# A minibinder against a Streptomyces acetyltransferase

A lone glutamate stood out at this site on a Streptomyces acetyltransferase, the only acidic residue in a largely nonpolar patch of strands and loops. Nothing was assayed: all structures and effects on binding were a model's predictions.

Target sequence: MRDSVRRTVRRSAVLATATAAFAALAAVPAHAATPASLCGSGYTQVDVETLRNSTTALARVHLLYNAATGYNCVVTVHTDATAGFRLPTGAWLTPKGSTTRKDQGLYGSYAGPVRAYAAGRCVSWGGMIEAGVGTYTYTSPWEHCG

Starting binder, 78 residues: QDKYFTWEEWKKYKKLFMKVFKNGGKKKDFLKVLKKIYKENGSKTAKKYYDAVKADDEPLTKEEMKEIYALVMYQKAP

A model of the two together, with the target as the first chain:
Amino acid sequence: MRDSVRRTVRRSAVLATATAAFAALAAVPAHAATPASLCGSGYTQVDVETLRNSTTALARVHLLYNAATGYNCVVTVHTDATAGFRLPTGAWLTPKGSTTRKDQGLYGSYAGPVRAYAAGRCVSWGGMIEAGVGTYTYTSPWEHCG
Amino acid sequence: QDKYFTWEEWKKYKKLFMKVFKNGGKKKDFLKVLKKIYKENGSKTAKKYYDAVKADDEPLTKEEMKEIYALVMYQKAP
């Protein structure tokens, strides 16, 4: 009985780790949405920040811009390490002088898109992910000022 | 497959677990959180580990608590 709990926990953790090591099964791609496709037609990436622990990239926060409309877009996309797990994931965007647009919840693939008109303005942009007991967050300084 | 947590449930249960970890990671307190999750949400995973841990006389290590936390809280998407 004493060893059964530790064996159950270790086997479950090993199975969860082995499920992560079965990334080859998760590597059979359904076409994952790209940041540009999530933001929509006309958006191109202008910046990116990787949320990571000491060994592993957990998510990427992408900043995109649509030159035809003057809109920025932010998406936070899970990496292969976090793909398919419902994790707290967030994306946010604040044009200077405007309110913050934010999308945050339990997501398996990405947060966002969040979009705001920002032509000729500095923006602050960012995102987050929780994995394990850690929370990984980025919020930019005011940048991309036009 | 267990019922998915709502975002509000997830935030509540995470807060309860973090309080246990901040207060020295005591086995009794950890078990109370697992029981609350099973009673309120019906999580079979929480029930499974509640029963296993309660039946064990040995101290529960902080690493074992973190592993159980992840198994209960991070649900695989379909």
């Amino acid at each position: 009985m004493r060893d059964s709990v530790r064996r159950t926990v270790r086997r479950s953790a090993v199975l969860a780790t082995a499920t992560a090591a079965f990334a080859a099964l998760a590597a059979v791609p359904a076409h994952a949405a790209t940041p540009a496709s999530l933001c929509g037609s006309g958006y191109t990436q202008v910046d990116v920040e990787t949320l990571r622990n000491s060994t592993t990239a957990l998510a990427r926060v992408h900043l995109l811009y649509n030159a035809a409309t003057g809109y920025n877009c932010v998406v936070t996309v899970h990496t292969d390490a976090t793909a398919g797990f419902r994790l707290p994931t967030g994306a946010w965007l604040t044009p200077k002088g405007s309110t913050t647009r934010k999308d945050q919840g339990l997501y398996g693939s990405y947060a966002g898109p969040v979009r705001a008109y920002a032509a000729g303005r500095c923006v602050s942009w960012g995102g987050m992910i929780e994995a394990g007991v850690g929370t990984y967050t980025y919020t930019s300084p005011w940048e991309h000022c036009g | 497959q267990d019922k998915y947590f709502t975002w509000e449930e997830w935030k509540k249960y995470k807060k309860l677990f973090m309080k246990v970890f901040k207060n020295g990671g005591k086995k009794k307190d950890f078990l109370k959180v697992l029981k609350k999750i099973y009673k309120e949400n019906g999580s079979k995973t929480a029930k499974k580990y509640y029963d296993a841990v309660k039946a064990d006389d040995e101290p529960l290590t902080k690493e074992e608590m973190k592993e159980i936390y992840a198994l209960v809280m991070y649900q695989k998407a379909p």

The binder's first helix lay against the target's strands, including that glutamate, Glu130, while its C-terminal tail followed the target's Gly84–Arg86 loop. Each design changed the best binder so far, the reference, and was compared with it.

## The helices and the tail

The first design combined Trp7→Val, Glu58→Gln and Glu64→Asp. In helix 1, Trp7 had rested on target Pro88, Gly105 and Leu106; Glu58 had grazed target Arg2, and Glu64 had paired with target Arg6. Predicted affinity was far lower, with no reliable placement of the binder. Valine probably could not cover the indole's footprint, though the other changes may have contributed.

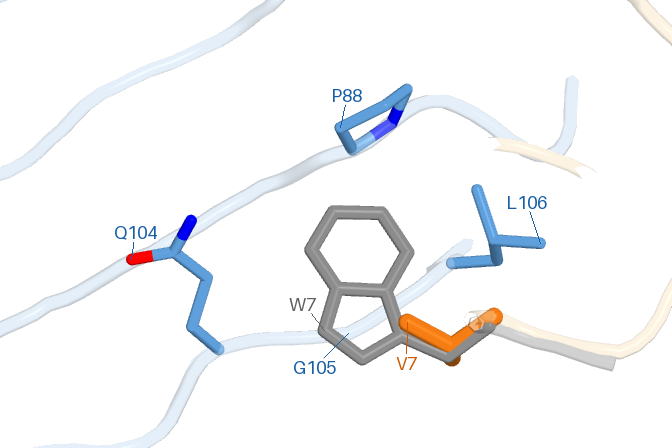
Trp7→Val beside target Pro88, Gly105 and Leu106, with the old side chain gray, the new one orange and target residues blue. Each close-up shows one of several predicted models, with close polar atoms joined by dashes; only those that persist from model to model count as bonds in the text.

Next came Asn41→Ser, at a helix 2 position without a steady partner, and Lys76→Pro, where the tail had leaned on target Phe85. The pair was predicted to impair binding severely. The binding mode became uncertain, perhaps because proline constrained the tail's backbone.

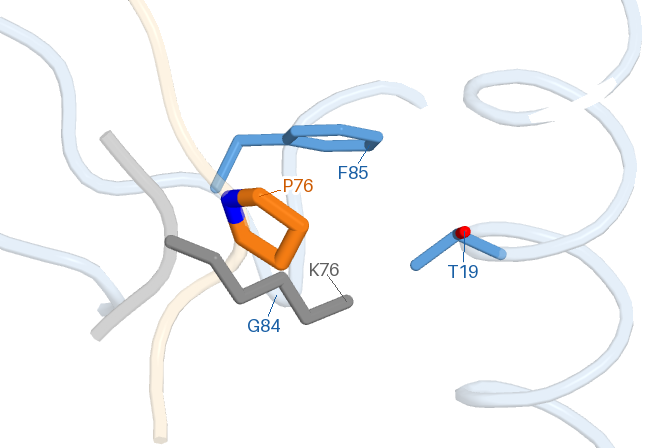
Lys76→Pro near target Gly84 and Phe85.

Met18→Tyr, Tyr49→Gln and Leu71→Trp altered helices 1, 3 and 4. Met18 and Leu71 had brushed target Val133 and Ser12, respectively, while Tyr49 had touched target Val9 and hydrogen-bonded to Ser12. Predicted affinity was much lower, and no convincing complex emerged. The added aromatic bulk may have crowded the interface.

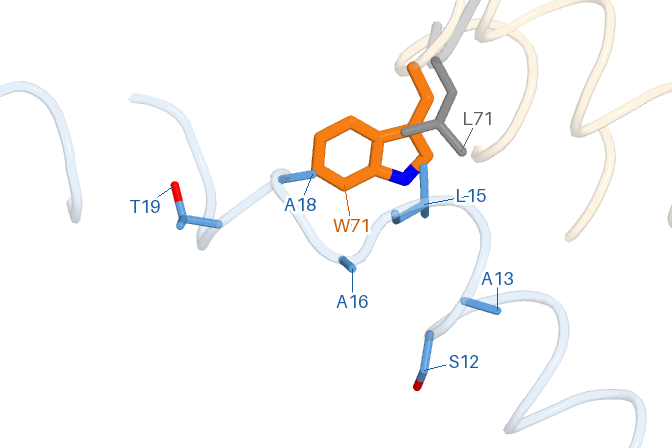
Leu71→Trp near target Ser12, Leu15 and Ala16.

Phe21→Leu, at a helix 1 position without lasting contact, accompanied Tyr74→Asn in the tail. The tyrosine had lain against target Leu87, Ala131 and Gly132, hydrogen-bonding to that glycine's backbone. Predicted affinity was higher, and this design became the reference.

Asn74 only skimmed the target, but the binder shifted: its Trp10 gained a hydrogen bond to target Glu130, and its Lys14 reached target Val133, bonding to the backbone. Binder Ala77 lost its packing against target Gly84. Smaller side chains may have let helix 1 seat better, though neither change was isolated.

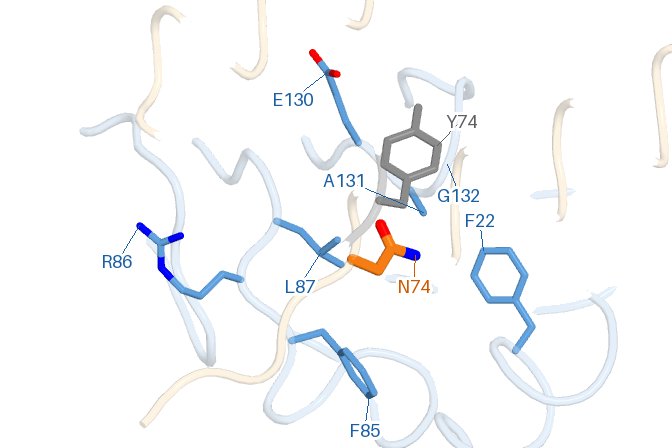
Tyr74→Asn among target Phe85, Leu87, Ala131 and Gly132.

## Around target Glu130 and Gly84

Trp10→His and Lys14→His changed both partners of target Glu130. Trp10 had also covered target Pro88 and Leu106, while Lys14, besides its salt bridge, had hydrogen-bonded to target Val133 and Thr135. Predicted affinity was far lower, leaving the complex poorly defined. Histidine, short and mostly neutral, probably replaced neither the broad ring nor the long-reaching charge.

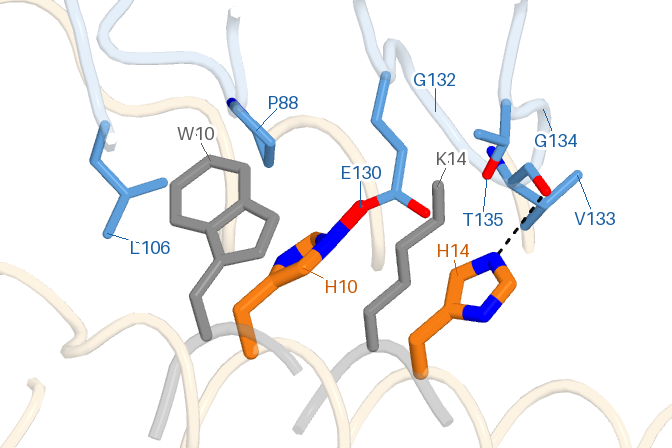
Trp10→His and Lys14→His facing target Pro88, Leu106 and Glu130.

Glu67→Ser changed a helix 4 residue with no regular partner, and Ala77→Arg a tail residue bonded backbone to backbone with target Gly84. Together they were predicted to impair binding greatly. No dependable arrangement resulted; a long cation may have been unwelcome near target Arg86.

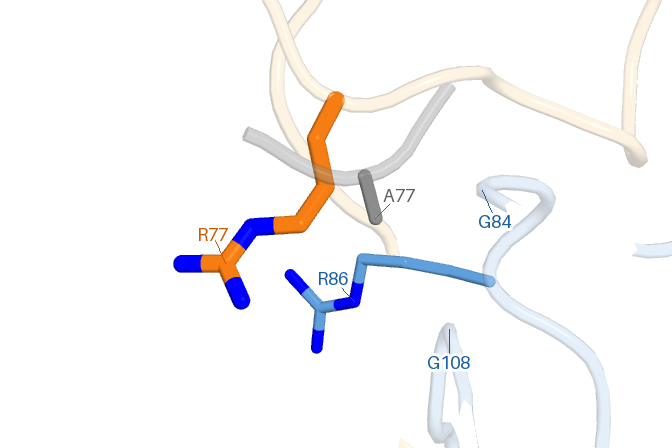
Ala77→Arg beside target Gly84, Arg86 and Gly108.

Within helix 1, Trp10→Tyr was paired with Phe17→Leu. The tryptophan had spanned target Pro88, Leu106 and Glu130, and the phenylalanine had touched target Val133. This design was predicted to improve binding greatly and became the reference.

Tyr10 preserved the packing and the hydrogen bond to target Glu130, while Leu17 made no steady contact. As the binder moved, its Tyr69 met target Gly132 and its Asn74 bonded to that glycine's backbone, while its Lys14 released target Val133 and Thr135. A smaller ring that still donated a hydrogen bond plausibly allowed a better fit, although Leu17 may have shared the credit.

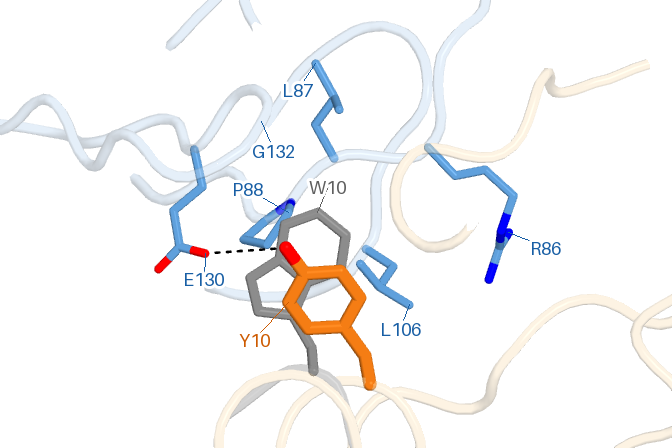
Trp10→Tyr against target Pro88, Leu106 and Glu130.

## The tail along target Phe85 and Leu87

Glu58→Asp and Glu67→Gln, both at positions without stable contacts, came with Lys76→Ile, where the lysine had rested on target Phe85. Predicted affinity was much lower, and the binder found no clear seat. Branched isoleucine may have fitted the ring less well than lysine's flexible chain.

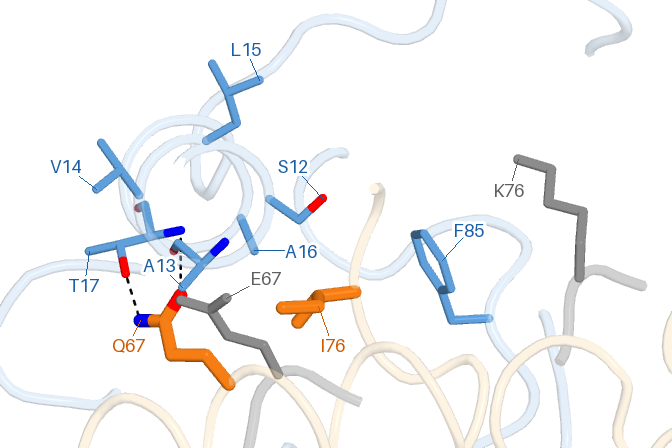
Glu67→Gln and Lys76→Ile with target Ser12 through Thr17 and Phe85.

Lys76→Val and Ala77→Tyr replaced the tail's partners for target Phe85 and Gly84. The combination was predicted to impair binding sharply. There was no trustworthy complex to inspect, but branching beside a bulky ring could have disturbed the backbone pairing.

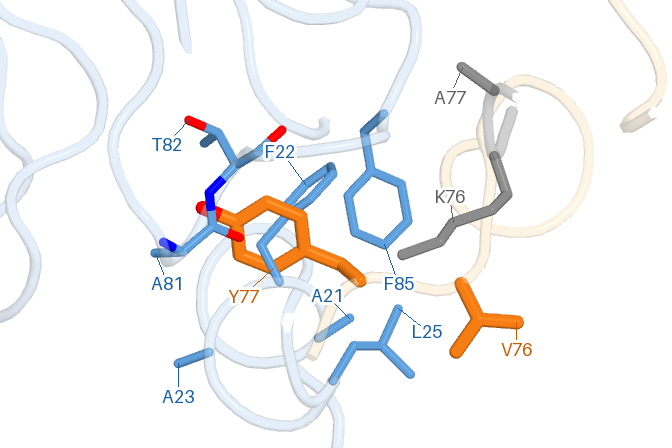
Lys76→Val and Ala77→Tyr, laid onto the reference pose, near target Ala81, Thr82 and Phe85.

Tyr10→Trp and Asn74→Tyr restored starting residues where the reference had hydrogen-bonded to target Glu130 and Gly132. Predicted affinity was far lower. Tyr74 kept its bond and added packing against target Ala131 and Gly132, and binder Gln75 gained a bond to target Arg86. However, Trp10 made no bond to the glutamate, and binder Met18 and Tyr69 left target Val133. Local gains apparently came at the expense of the wider fit.

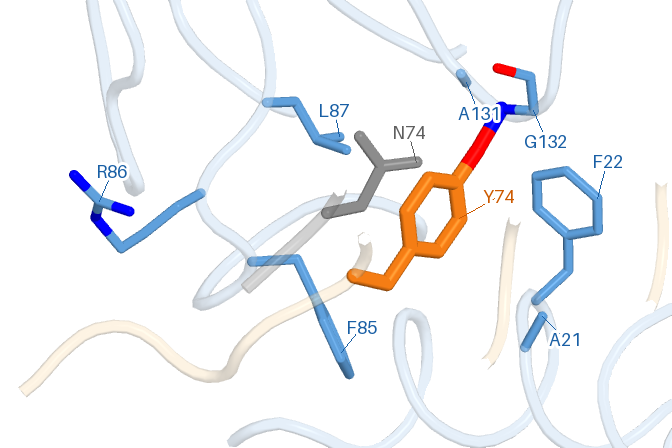
Asn74→Tyr beside target Leu87, Ala131 and Gly132.

Another design carried Glu64→Lys, Gln75→Ile and Lys76→Met. Glu64 by then had no steady partner, Gln75 had paired with the backbone of target Arg86, and Lys76 had touched target Phe85. These changes were predicted to impair binding heavily, and the docking became uncertain. A greasier tail or the charge reversal might have been responsible.

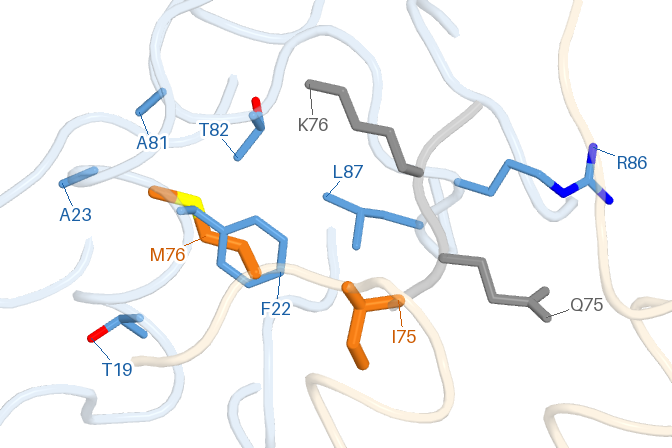
Gln75→Ile and Lys76→Met, overlaid on the reference pose, near target Thr82, Arg86 and Leu87.

Asp57→Gln, Lys76→Tyr and Ala77→Lys changed a loop residue salt-bridged to target Arg2 and the tail residues on target Phe85 and Gly84. Predicted affinity was much lower, with no settled binding mode. The lost charge pair or the larger tail side chains could have explained it.

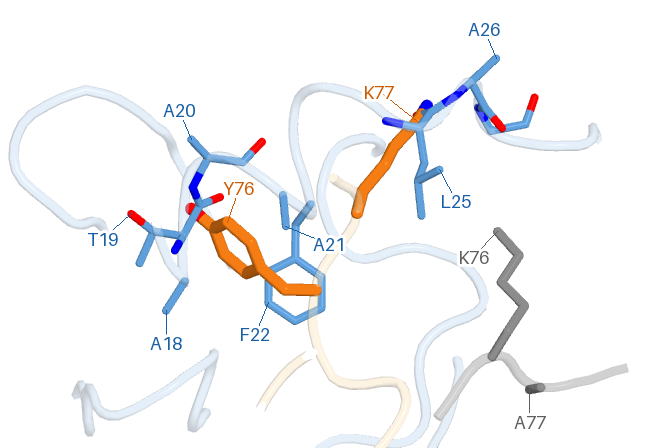
Lys76→Tyr and Ala77→Lys, placed on the reference pose, near target Ala18 through Phe22.

## The outer loops and the face toward target Val133

Asp56→Ser and Pro78→Gln involved loop residues that had made no persistent contact. The design was predicted to impair binding greatly. Ser56 bonded to the backbone of target Arg2, and binder Lys14 regained target Val133 and Thr135. Meanwhile, binder Tyr10 and Asn74 lost their hydrogen bonds and Tyr69 left target Gly132, suggesting that these contacts outweighed the new ones.

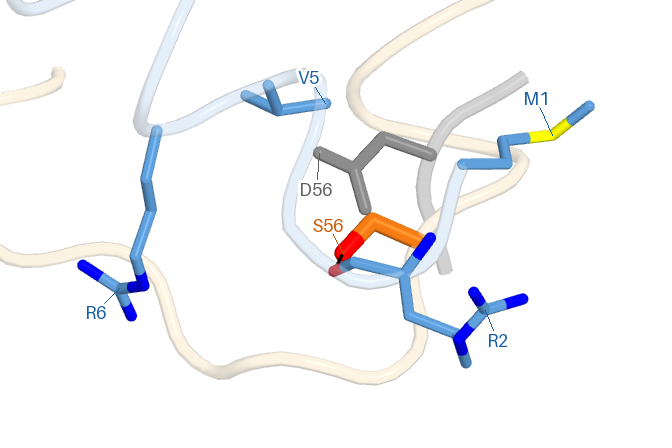
Asp56→Ser near target Met1, Arg2 and Arg6.

Thr6→Tyr, Glu67→Leu and Ala70→His followed. Thr6 had just reached target Leu106, Ala70 had grazed target Gly132, and Glu67 had lacked a partner. Predicted affinity was far lower, and the binder could not be placed reliably. Rings may have been too large for these margins of the interface.

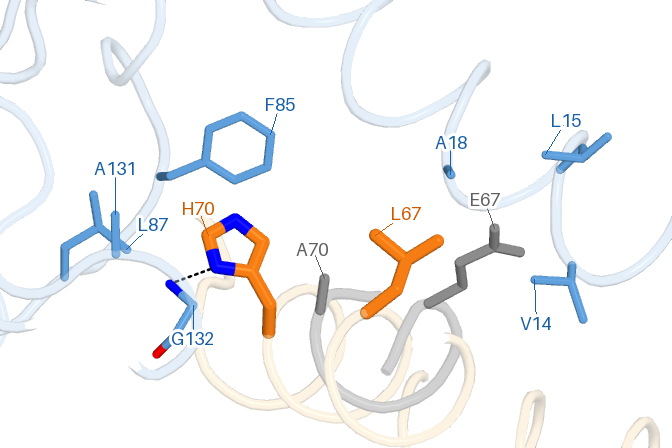
Glu67→Leu and Ala70→His near target Leu15, Phe85 and Gly132.

Lys14→Ala and Tyr69→His replaced the salt-bridge partner of target Glu130 and the helix 4 ring covering target Gly132 and Val133. They were predicted to impair binding severely. No credible complex remained, consistent with losing both charge pairing and nonpolar cover.

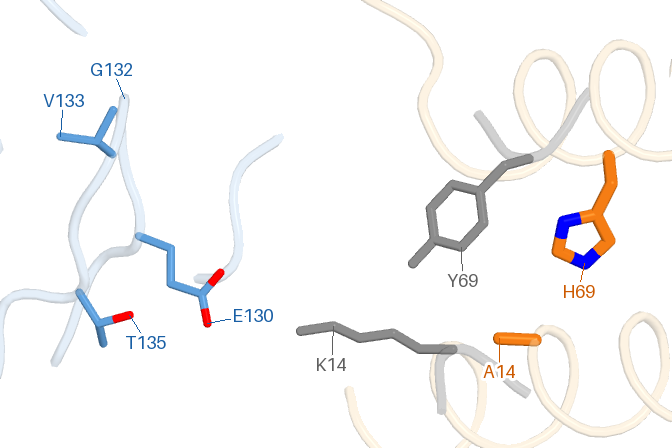
Lys14→Ala and Tyr69→His around target Glu130, Gly132 and Val133.

Thr6→Ile came with Lys66→Met; the threonine had brushed target Leu106, and the helix 4 lysine had lain on target Val133. Predicted affinity was much lower, with the binder's position unresolved. The contacts did not explain this, since methionine could in principle pack similarly.

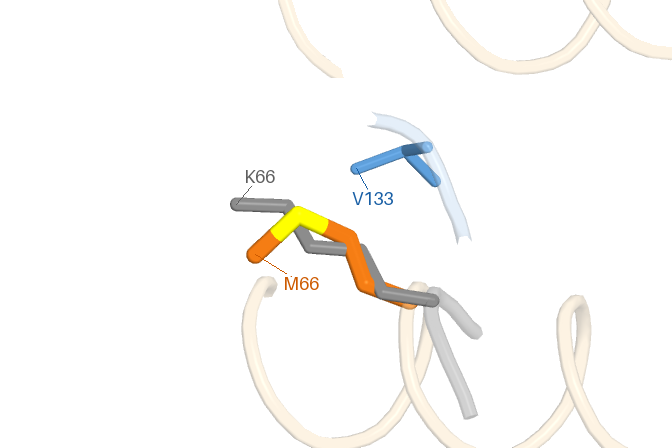
Lys66→Met beside target Val133.

## From target Gly84 to Pro88

Leu17→Phe and Leu71→Ala, at helical positions without steady contacts, joined Ala77→Val, where alanine had offered only its backbone bond to target Gly84. Predicted affinity was higher, and all three changes entered the reference. Val77 kept that bond and nestled against target Gly84 and Arg86, while Phe17 and Ala71 found no lasting partners. The compact nonpolar valine was the likeliest contributor, though it was not tested alone.

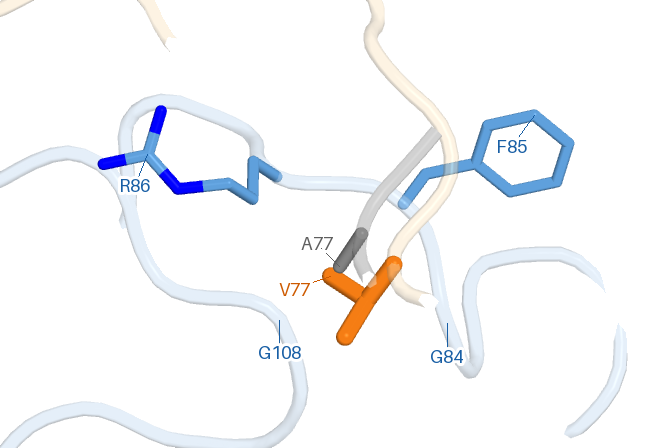
Ala77→Val against target Gly84 and Arg86.

Trp7→Phe, Tyr49→Phe and Asn74→Tyr were then combined. Trp7 had covered target Pro88 and Gln104 through Leu106, Tyr49 no longer had a partner, and Asn74 had engaged target Leu87 and Gly132. The design was predicted to impair binding greatly. Yet Phe7 retained the same neighbors, Phe49 reached target Thr17, and Tyr74 added packing. The contacts offered no explanation, although Tyr74 had appeared in an earlier setback too.

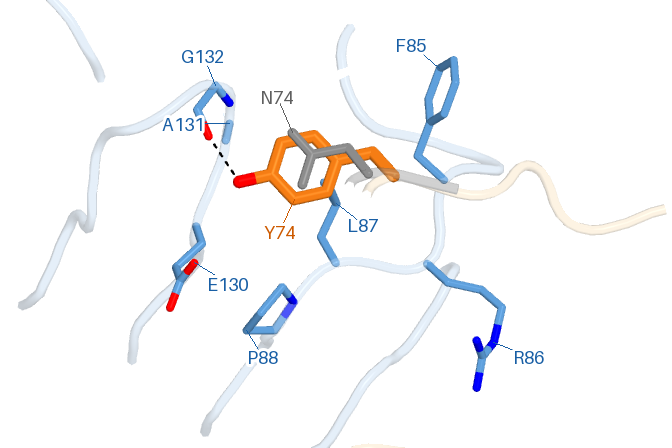
Asn74→Tyr among target Leu87, Ala131 and Gly132.

## The whole interface

The best design carried Trp10→Tyr, Phe21→Leu, Leu71→Ala, Tyr74→Asn and Ala77→Val, and its predicted affinity was far higher than the starting binder's.

Final sequence: QDKYFTWEEYKKYKKLFMKVLKNGGKKKDFLKVLKKIYKENGSKTAKKYYDAVKADDEPLTKEEMKEIYAAVMNQKVP

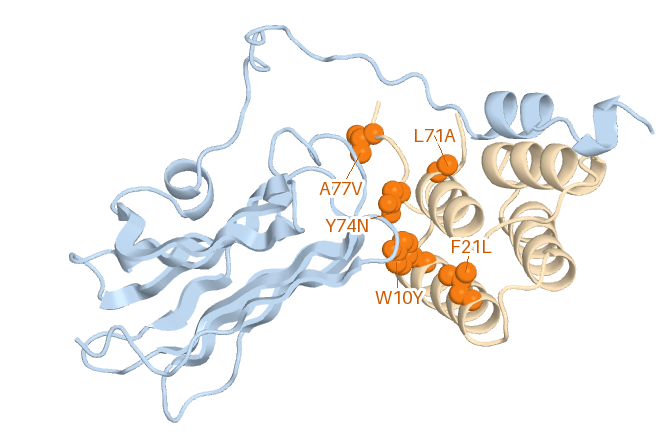
The final complex, with the target pale blue, the binder pale orange and side chains differing from the start as orange spheres.

On helix 1, the predictions favored a broad aromatic, Trp7, over target Pro88 and Leu106, with a hydrogen-bonding ring, Tyr10, and a long cation, Lys14, at target Glu130. Binder Met18, Lys66 and Tyr69 supplied nonpolar surface around target Val133, and binder Tyr4 and the Phe5 backbone held target Arg86.

In the tail, they favored small, polar Asn74 at target Gly132, backbone pairing through positions 75 and 77, flexible Lys76 on target Phe85, and compact Val77. They disfavored designs that restored Tyr74, replaced Trp7, Lys14 or Lys76, or put a long or aromatic side chain at position 77. Because changes always came in groups, each preference remained an inference.